The starting design is a 112-residue nanobody that the calculation cannot place on its target with any confidence, so it has no interface to describe. The target is a putative small-conductance mechanosensitive channel from Sphingomonadaceae, and the sequence used may be a single domain of it. All structures and binding effects here are computational predictions, with no experimental measurement behind them.

Target sequence: MLGTVFLYVDPTADVARIRAKLVEVTTANARWDKRVVLLQVTDHRADALELRCLLSARNAGVAFDLRCDVREAMLDFLRTEMPEALVRGRQRIETAEGAAMVPFTRPSDAAG

Starting nanobody: EVQLVESGGGLVQAGGSLRLSCVASGIGSSIDNMAWYRQPPGNERDWVATIVLDVTGYADSVKGRFTVSRDNAKNTLYLQMNSLEPEDTATYYCWDMLQQIWGQGTLVTVSS

Modelled complex:
């Protein structure tokens, strides 16, 4: 049984590092049936990348629990070790010296 | 059709090394999302290592001794096995995570 976890991250996020963490947390979880773990960028929005994590488990009930475990582990990782990957709003503010991105956190980007 | 063919198995003394190969062929074949498994005689197939693009993961029993890698020009996945132990005796299989296809296997026997 394949299960999906979606994560939404800042477009500048280091996807390779997030992929490495997914492999680490999934391969350490006893609910994983050792068949499939991979992460793909499946969409690019103006303010976020959509990351699809594909995970396998022996049945639907175990797959649901595995998805919950992995989602929580990945969100904890993003919050504590990669806060720059959290989705942020940006305004381009132009000055005589040049332009800068000014990040802010959008309250509506909660689910993954 | 995608096909996977393993090779490089054989008889080796404990403490020795072997390198296994898995060649992928056929239209749409790739080695981007692959894993190695092994089946000891009379036992179930166990996960050994995973490689997803540039991210690797290993079973605890082989960490530090086994290294998975690939050569994209040859469409070939490798498993370098060092410091082999009799418990590593098994038939080794490569696995394509997206196509869900097994190779035919290559036998590794580690004598004490």

Residues are numbered sequentially along each chain, not by an antibody scheme. Every mutation is in the binder, and each round is compared with the reference, the best design up to that point.

## Round 1: L53Y/G57A/Q100R

L53Y/G57A/Q100R, two mutations in CDR2 and one in CDR3, is predicted to boost binding greatly. The nanobody now settles into a defined pose. Its Y53 lies against target R19 and its A57 against target T27, both helical residues, while its R100 grazes L2 on a target strand.

A tyrosine ring offers a broad face to an arginine side chain, and alanine adds a methyl group and restrains the backbone more than glycine does. This round alone cannot divide the credit. All three mutations enter the reference.

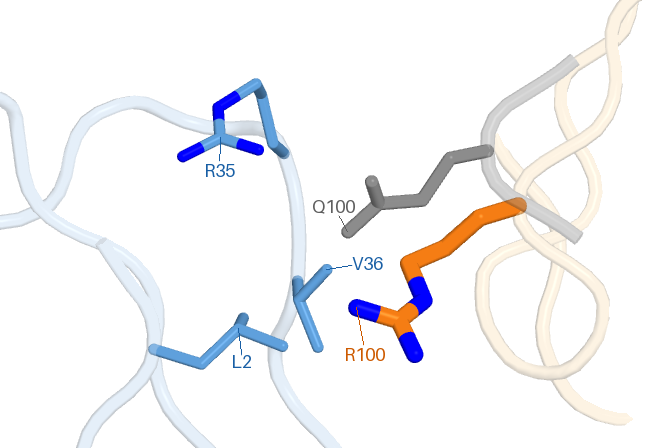
Q100R is shown with target L2, R35 and V36, with the old side chain in gray, the new one in orange and target residues in blue. These views use one predicted model apiece and draw its polar contacts as dashes; the description keeps to bonds found in a majority of the models.

## Round 2: I31V

The calculation favors I31V, in CDR1. Neither isoleucine nor valine keeps a contact with the target here, so the interface does not explain the gain. Removing one carbon may help the loop's own packing. V31 is carried forward.

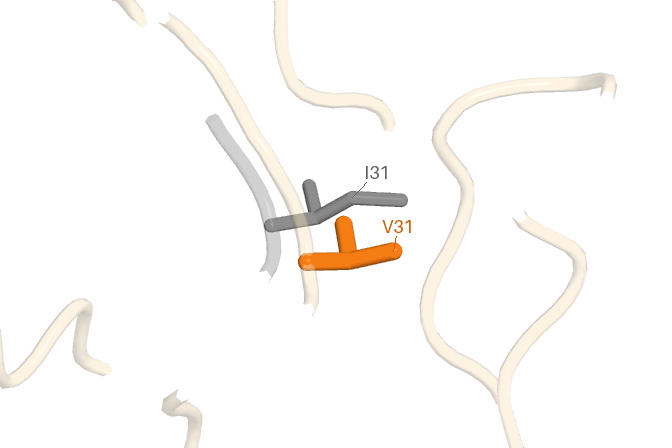
I31V is shown, with no target residue near enough to draw.

## Round 3: V52L

V52L, in CDR2, is strongly disfavored by the calculation. The valine rests against R19 and V23 of the target helix, and leucine keeps both while also reaching target L38. Binder V55 picks up target R19, but binder A57 loses target T27.

The longer side chain probably pushes CDR2 out of a close fit along the helix. Touching more of the target need not mean fitting it better, and V52 stays.

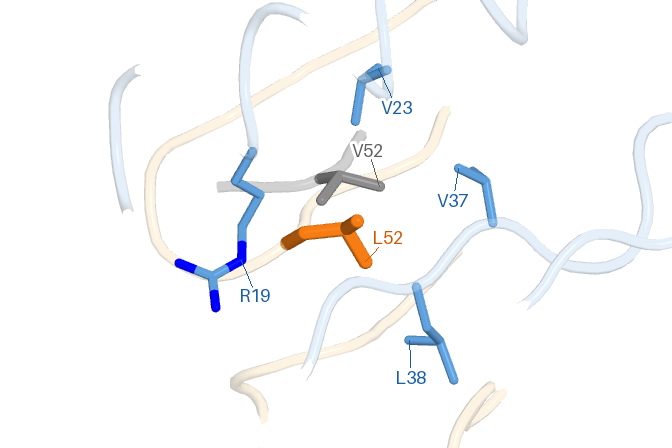
V52L is shown with target R19, V23, V37 and L38.

## Round 4: V55W

V55W, further along CDR2, is predicted to diminish binding sharply. Valine sits against target A20 and V23, whereas tryptophan leaves A20 and lies on V23 and T27. In the binder's framework, W47 also loses its contact with target W32.

The indole seems too bulky for the valine's place, and accommodating it may disturb distant parts of the interface. The reference is unchanged.

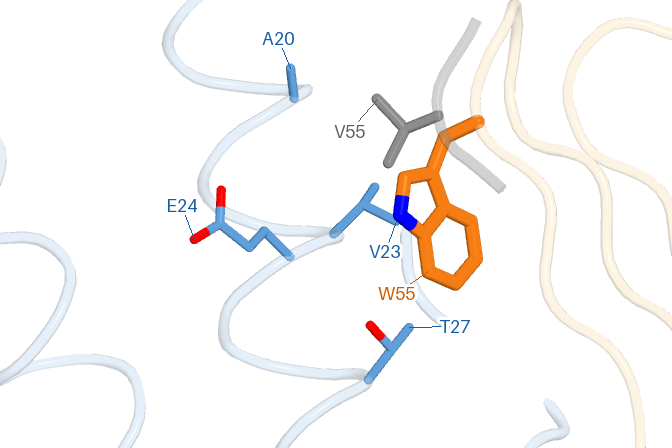
V55W is shown with target A20, V23, E24 and T27.

## Round 5: Y53L

Y53L, which restores the starting residue, is heavily disfavored. The contact between the tyrosine and target R19 goes, and the whole pose becomes uncertain again.

This isolates one mutation from round 1: binder A57 and R100 cannot hold the modelled pose with leucine at 53. Leucine is hydrophobic but lacks the flat aromatic face that probably suits the arginine. Y53 is kept.

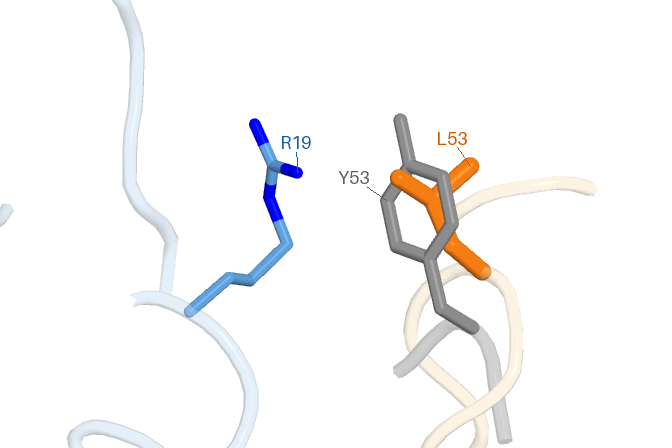
Y53L is shown with target R19.

## Round 6: D32N

D32N, in CDR1, is predicted to boost binding. Neither residue makes a lasting contact with the target, so the cause is unclear. The mutation removes a negative charge while keeping nearly the same shape, which could affect the loop or longer-range electrostatics. N32 joins the reference.

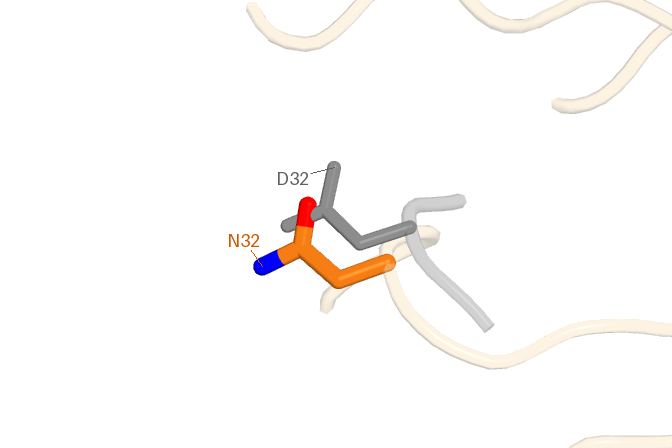
D32N is shown, with no target residue within drawing range.

## Round 7: Y53R

The calculation disfavors Y53R. Like the tyrosine, the arginine lies against target R19, but it brings two positive charges close together. Repulsion probably offsets some of the benefit of the contact, and the tyrosine remains.

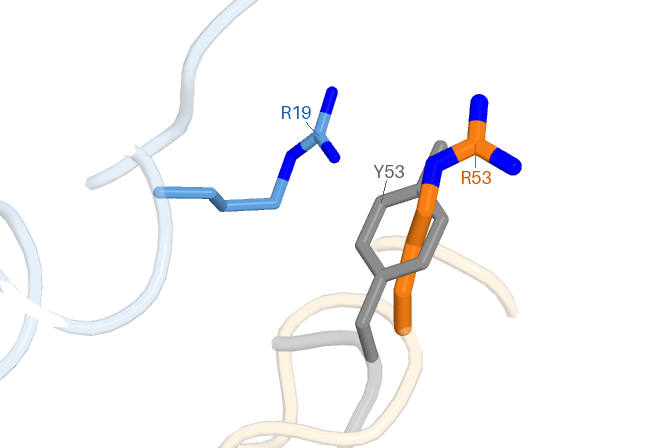
Y53R is shown with target R19.

## Round 8: Y53G

A large drop in binding is predicted for Y53G. With no side chain, the position loses its hold on target R19. CDR3 contacts change too: binder M97 trades target R35 for L38, and binder L98 loses target L38.

The tyrosine therefore seems to help position the nanobody beyond CDR2, although glycine's flexibility could also contribute. The reference keeps Y53.

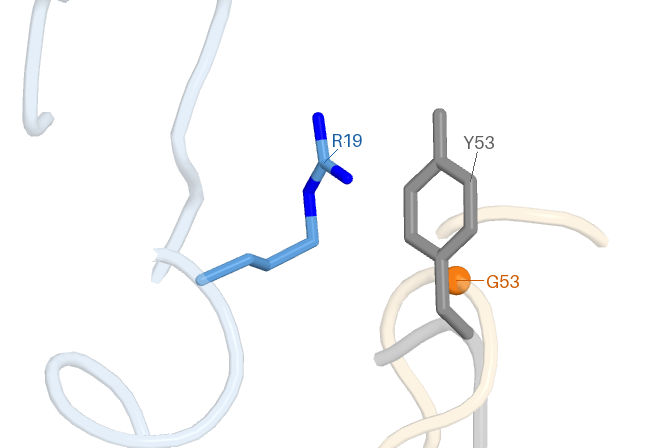
Y53G is shown with target R19.

## Round 9: N33Y

N33Y, in CDR1, leaves predicted binding about the same. The asparagine touches L38 on a target strand, and tyrosine keeps that contact while adding a hydrogen bond to the backbone of target L39.

There is room for a ring, but the new bond brings no clear benefit, perhaps because it only replaces bonds to water. N33 stays.

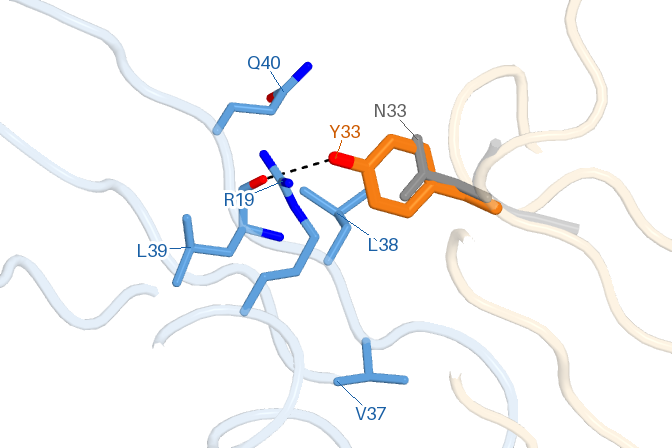
N33Y is shown with target R19, V37, L38, L39 and Q40.

## Round 10: Q99H

The calculation is essentially indifferent to Q99H, in CDR3. Neither side chain engages the target consistently, which fits a position that tolerates swapping one polar residue for another. The mutation is not carried forward.

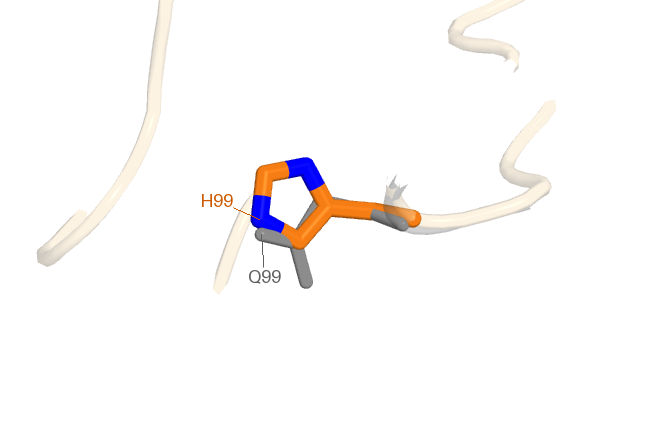
Q99H is shown, with no target residue close enough to appear.

## Round 11: N33D

N33D is predicted to diminish binding greatly. Aspartate gives up the asparagine's contact with target L38, the pose shifts, and binder M97 loses target V37.

Since both asparagine and the much larger tyrosine are accepted here, charge is a likelier cause than size. A carboxylate is costly to strip of water beside a leucine. The reference retains N33.

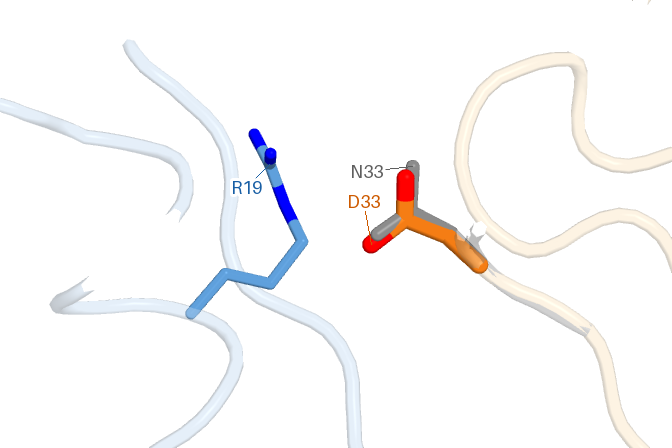
N33D is shown with target R19, the old binder laid onto the new pose.

## Round 12: Y53G/L98Q/R100Q

The combination Y53G/L98Q/R100Q is strongly disfavored. Position 53 again loses target R19. In CDR3, the firm contact of L98 with target L38 gives way to a glutamine that only brushes L38 and Q40, and the contact of R100 with target L2 becomes marginal.

Both glutamines make looser contacts, but Y53G is already very costly alone, so their own effects are unknown. None of the three is kept.

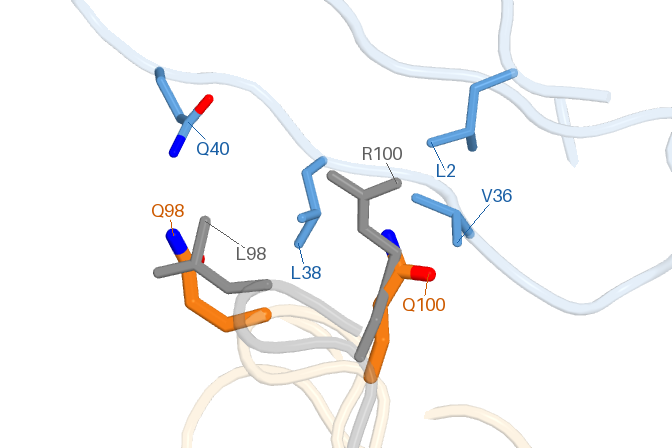
L98Q/R100Q is shown with target L2, V36, L38 and Q40.

## Round 13: V52M/Y53L/V55D

For V52M/Y53L/V55D, all in CDR2, the calculation predicts severely diminished binding. The reference uses these positions to cover target R19, A20 and V23, whereas the variant cannot be placed reliably.

Y53L alone had that effect in round 5. A longer side chain at 52 and a charge facing nonpolar residues at 55 may add to it, but cannot be judged separately. The reference stands.

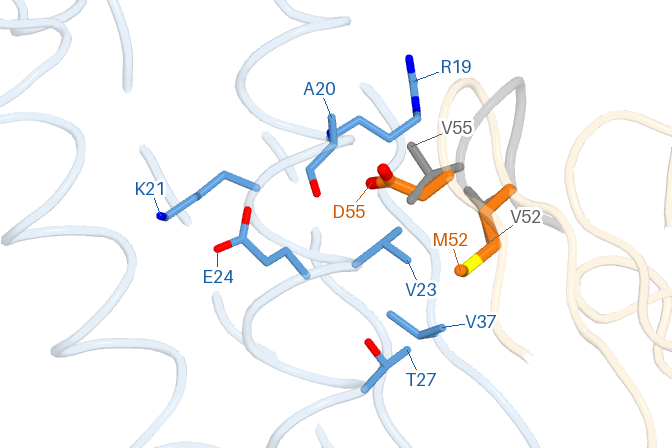
V52M/V55D is shown with target residues including R19, A20, V23 and E24, the variant laid onto the earlier design's pose.

## Round 14: V55W

V55W, now in a binder carrying N32, is again strongly disfavored. The tryptophan abandons the valine's contact with target A20 and spreads over V23, E24 and T27.

This time the loss of the contact between binder W47 and target W32 does not recur, which points to poor local fit as the shared cause. The mutation is set aside.

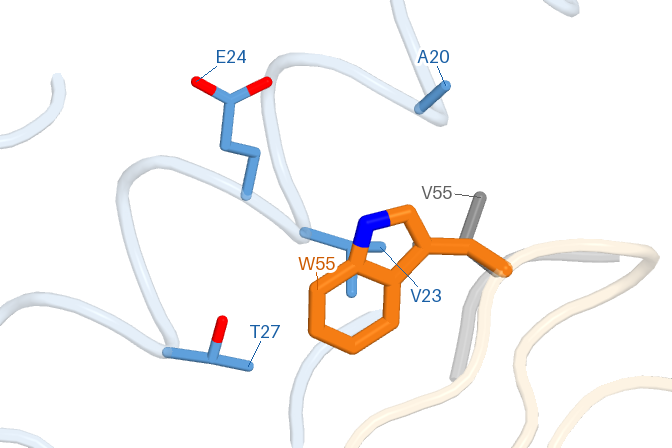
V55W is shown with target A20, V23, E24 and T27.

## Round 15: V55A

V55A is favored by the calculation. Alanine keeps both of the valine's partners, target A20 and V23, with a smaller side chain. Taken with the tryptophan results, this suggests that CDR2 passes close to the helix and that a methyl group fits with less crowding. A55 enters the reference.

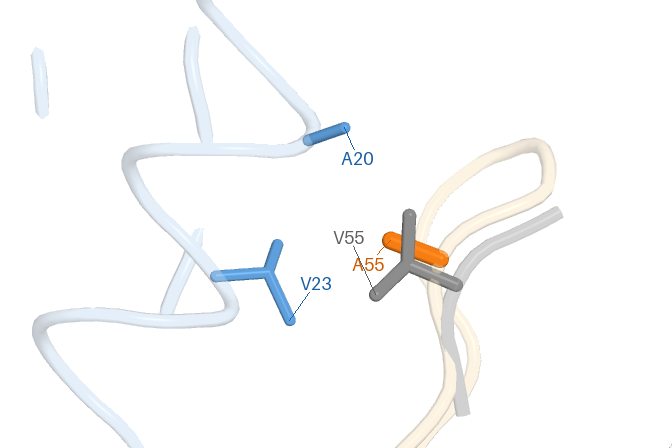
V55A is shown with target A20 and V23.

## Round 16: N33G/Y53W/A57V

N33G/Y53W/A57V is predicted to diminish binding. Glycine at 33 keeps only a faint contact with target L38, while W53 still meets target R19 and V57 still meets target T27. Binder M97 gains target L38, and binder W47 loses target W32.

Thinner coverage from CDR1 or added bulk in CDR2 could be responsible, but no variant separates them. None is adopted.

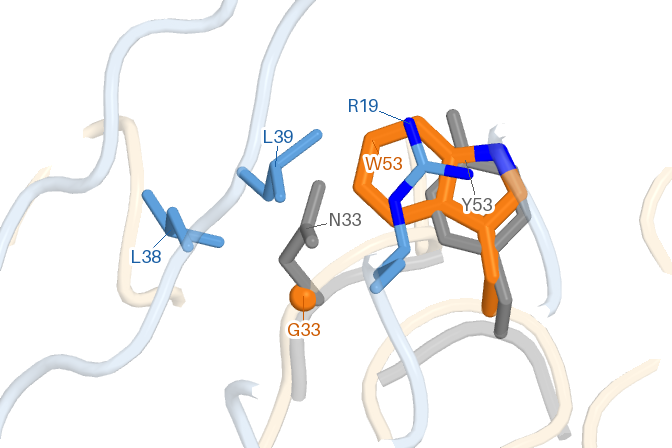
N33G/Y53W is shown with target R19, L38 and L39.

## The final design

The best design overall is the one from round 15, carrying I31V/D32N/L53Y/V55A/G57A/Q100R. The calculation favors it greatly over the start and models its interface with confidence.

Final nanobody: EVQLVESGGGLVQAGGSLRLSCVASGIGSSVNNMAWYRQPPGNERDWVATIVYDATAYADSVKGRFTVSRDNAKNTLYLQMNSLEPEDTATYYCWDMLQRIWGQGTLVTVSS

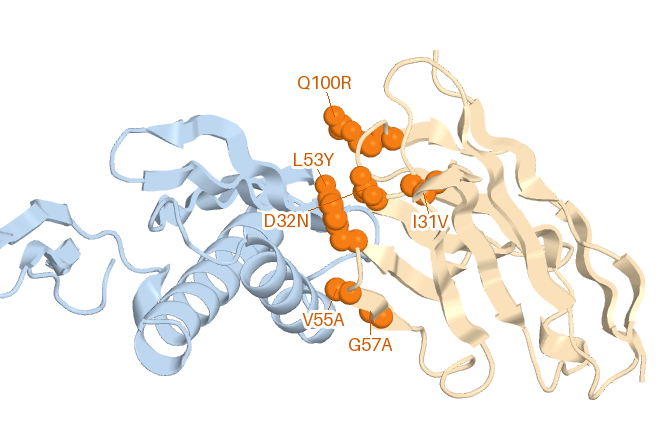
The whole final complex is shown with the target in pale blue, the binder in pale orange and the side chains that differ from the start as orange spheres.

## What the target wants

The predictions favor a close fit of CDR2 along the target helix. The best-supported choice is tyrosine at binder 53, against target R19. Leucine, glycine and arginine all do worse, and tryptophan was tried only in combination. Nearby, small nonpolar side chains are favored: V52 against target R19, V23 and V37, and A55 against target A20 and V23. Binder A57 meets target T27, though it was never tested alone.

The rest of the modelled interface covers the target's strands and an adjoining loop. Binder N33 and L98 meet target L38, binder M97 lies along target R35, V36 and V37, and binder R100 reaches target L2. Binder W47 rests on target W32 and K34, while binder Y37 and W95 form hydrogen bonds to the backbone of target K34 and R35, respectively. Of these positions only 33 was varied alone, and it accepts neutral asparagine or tyrosine. Outside the contact surface, binder V31 and N32 are favored for reasons that remain unclear.

The predictions argue against extra bulk at binder 52 or 55, a positive charge at 53 and a negative charge at 33. They also show that an added contact or hydrogen bond is not enough reason to keep a mutation.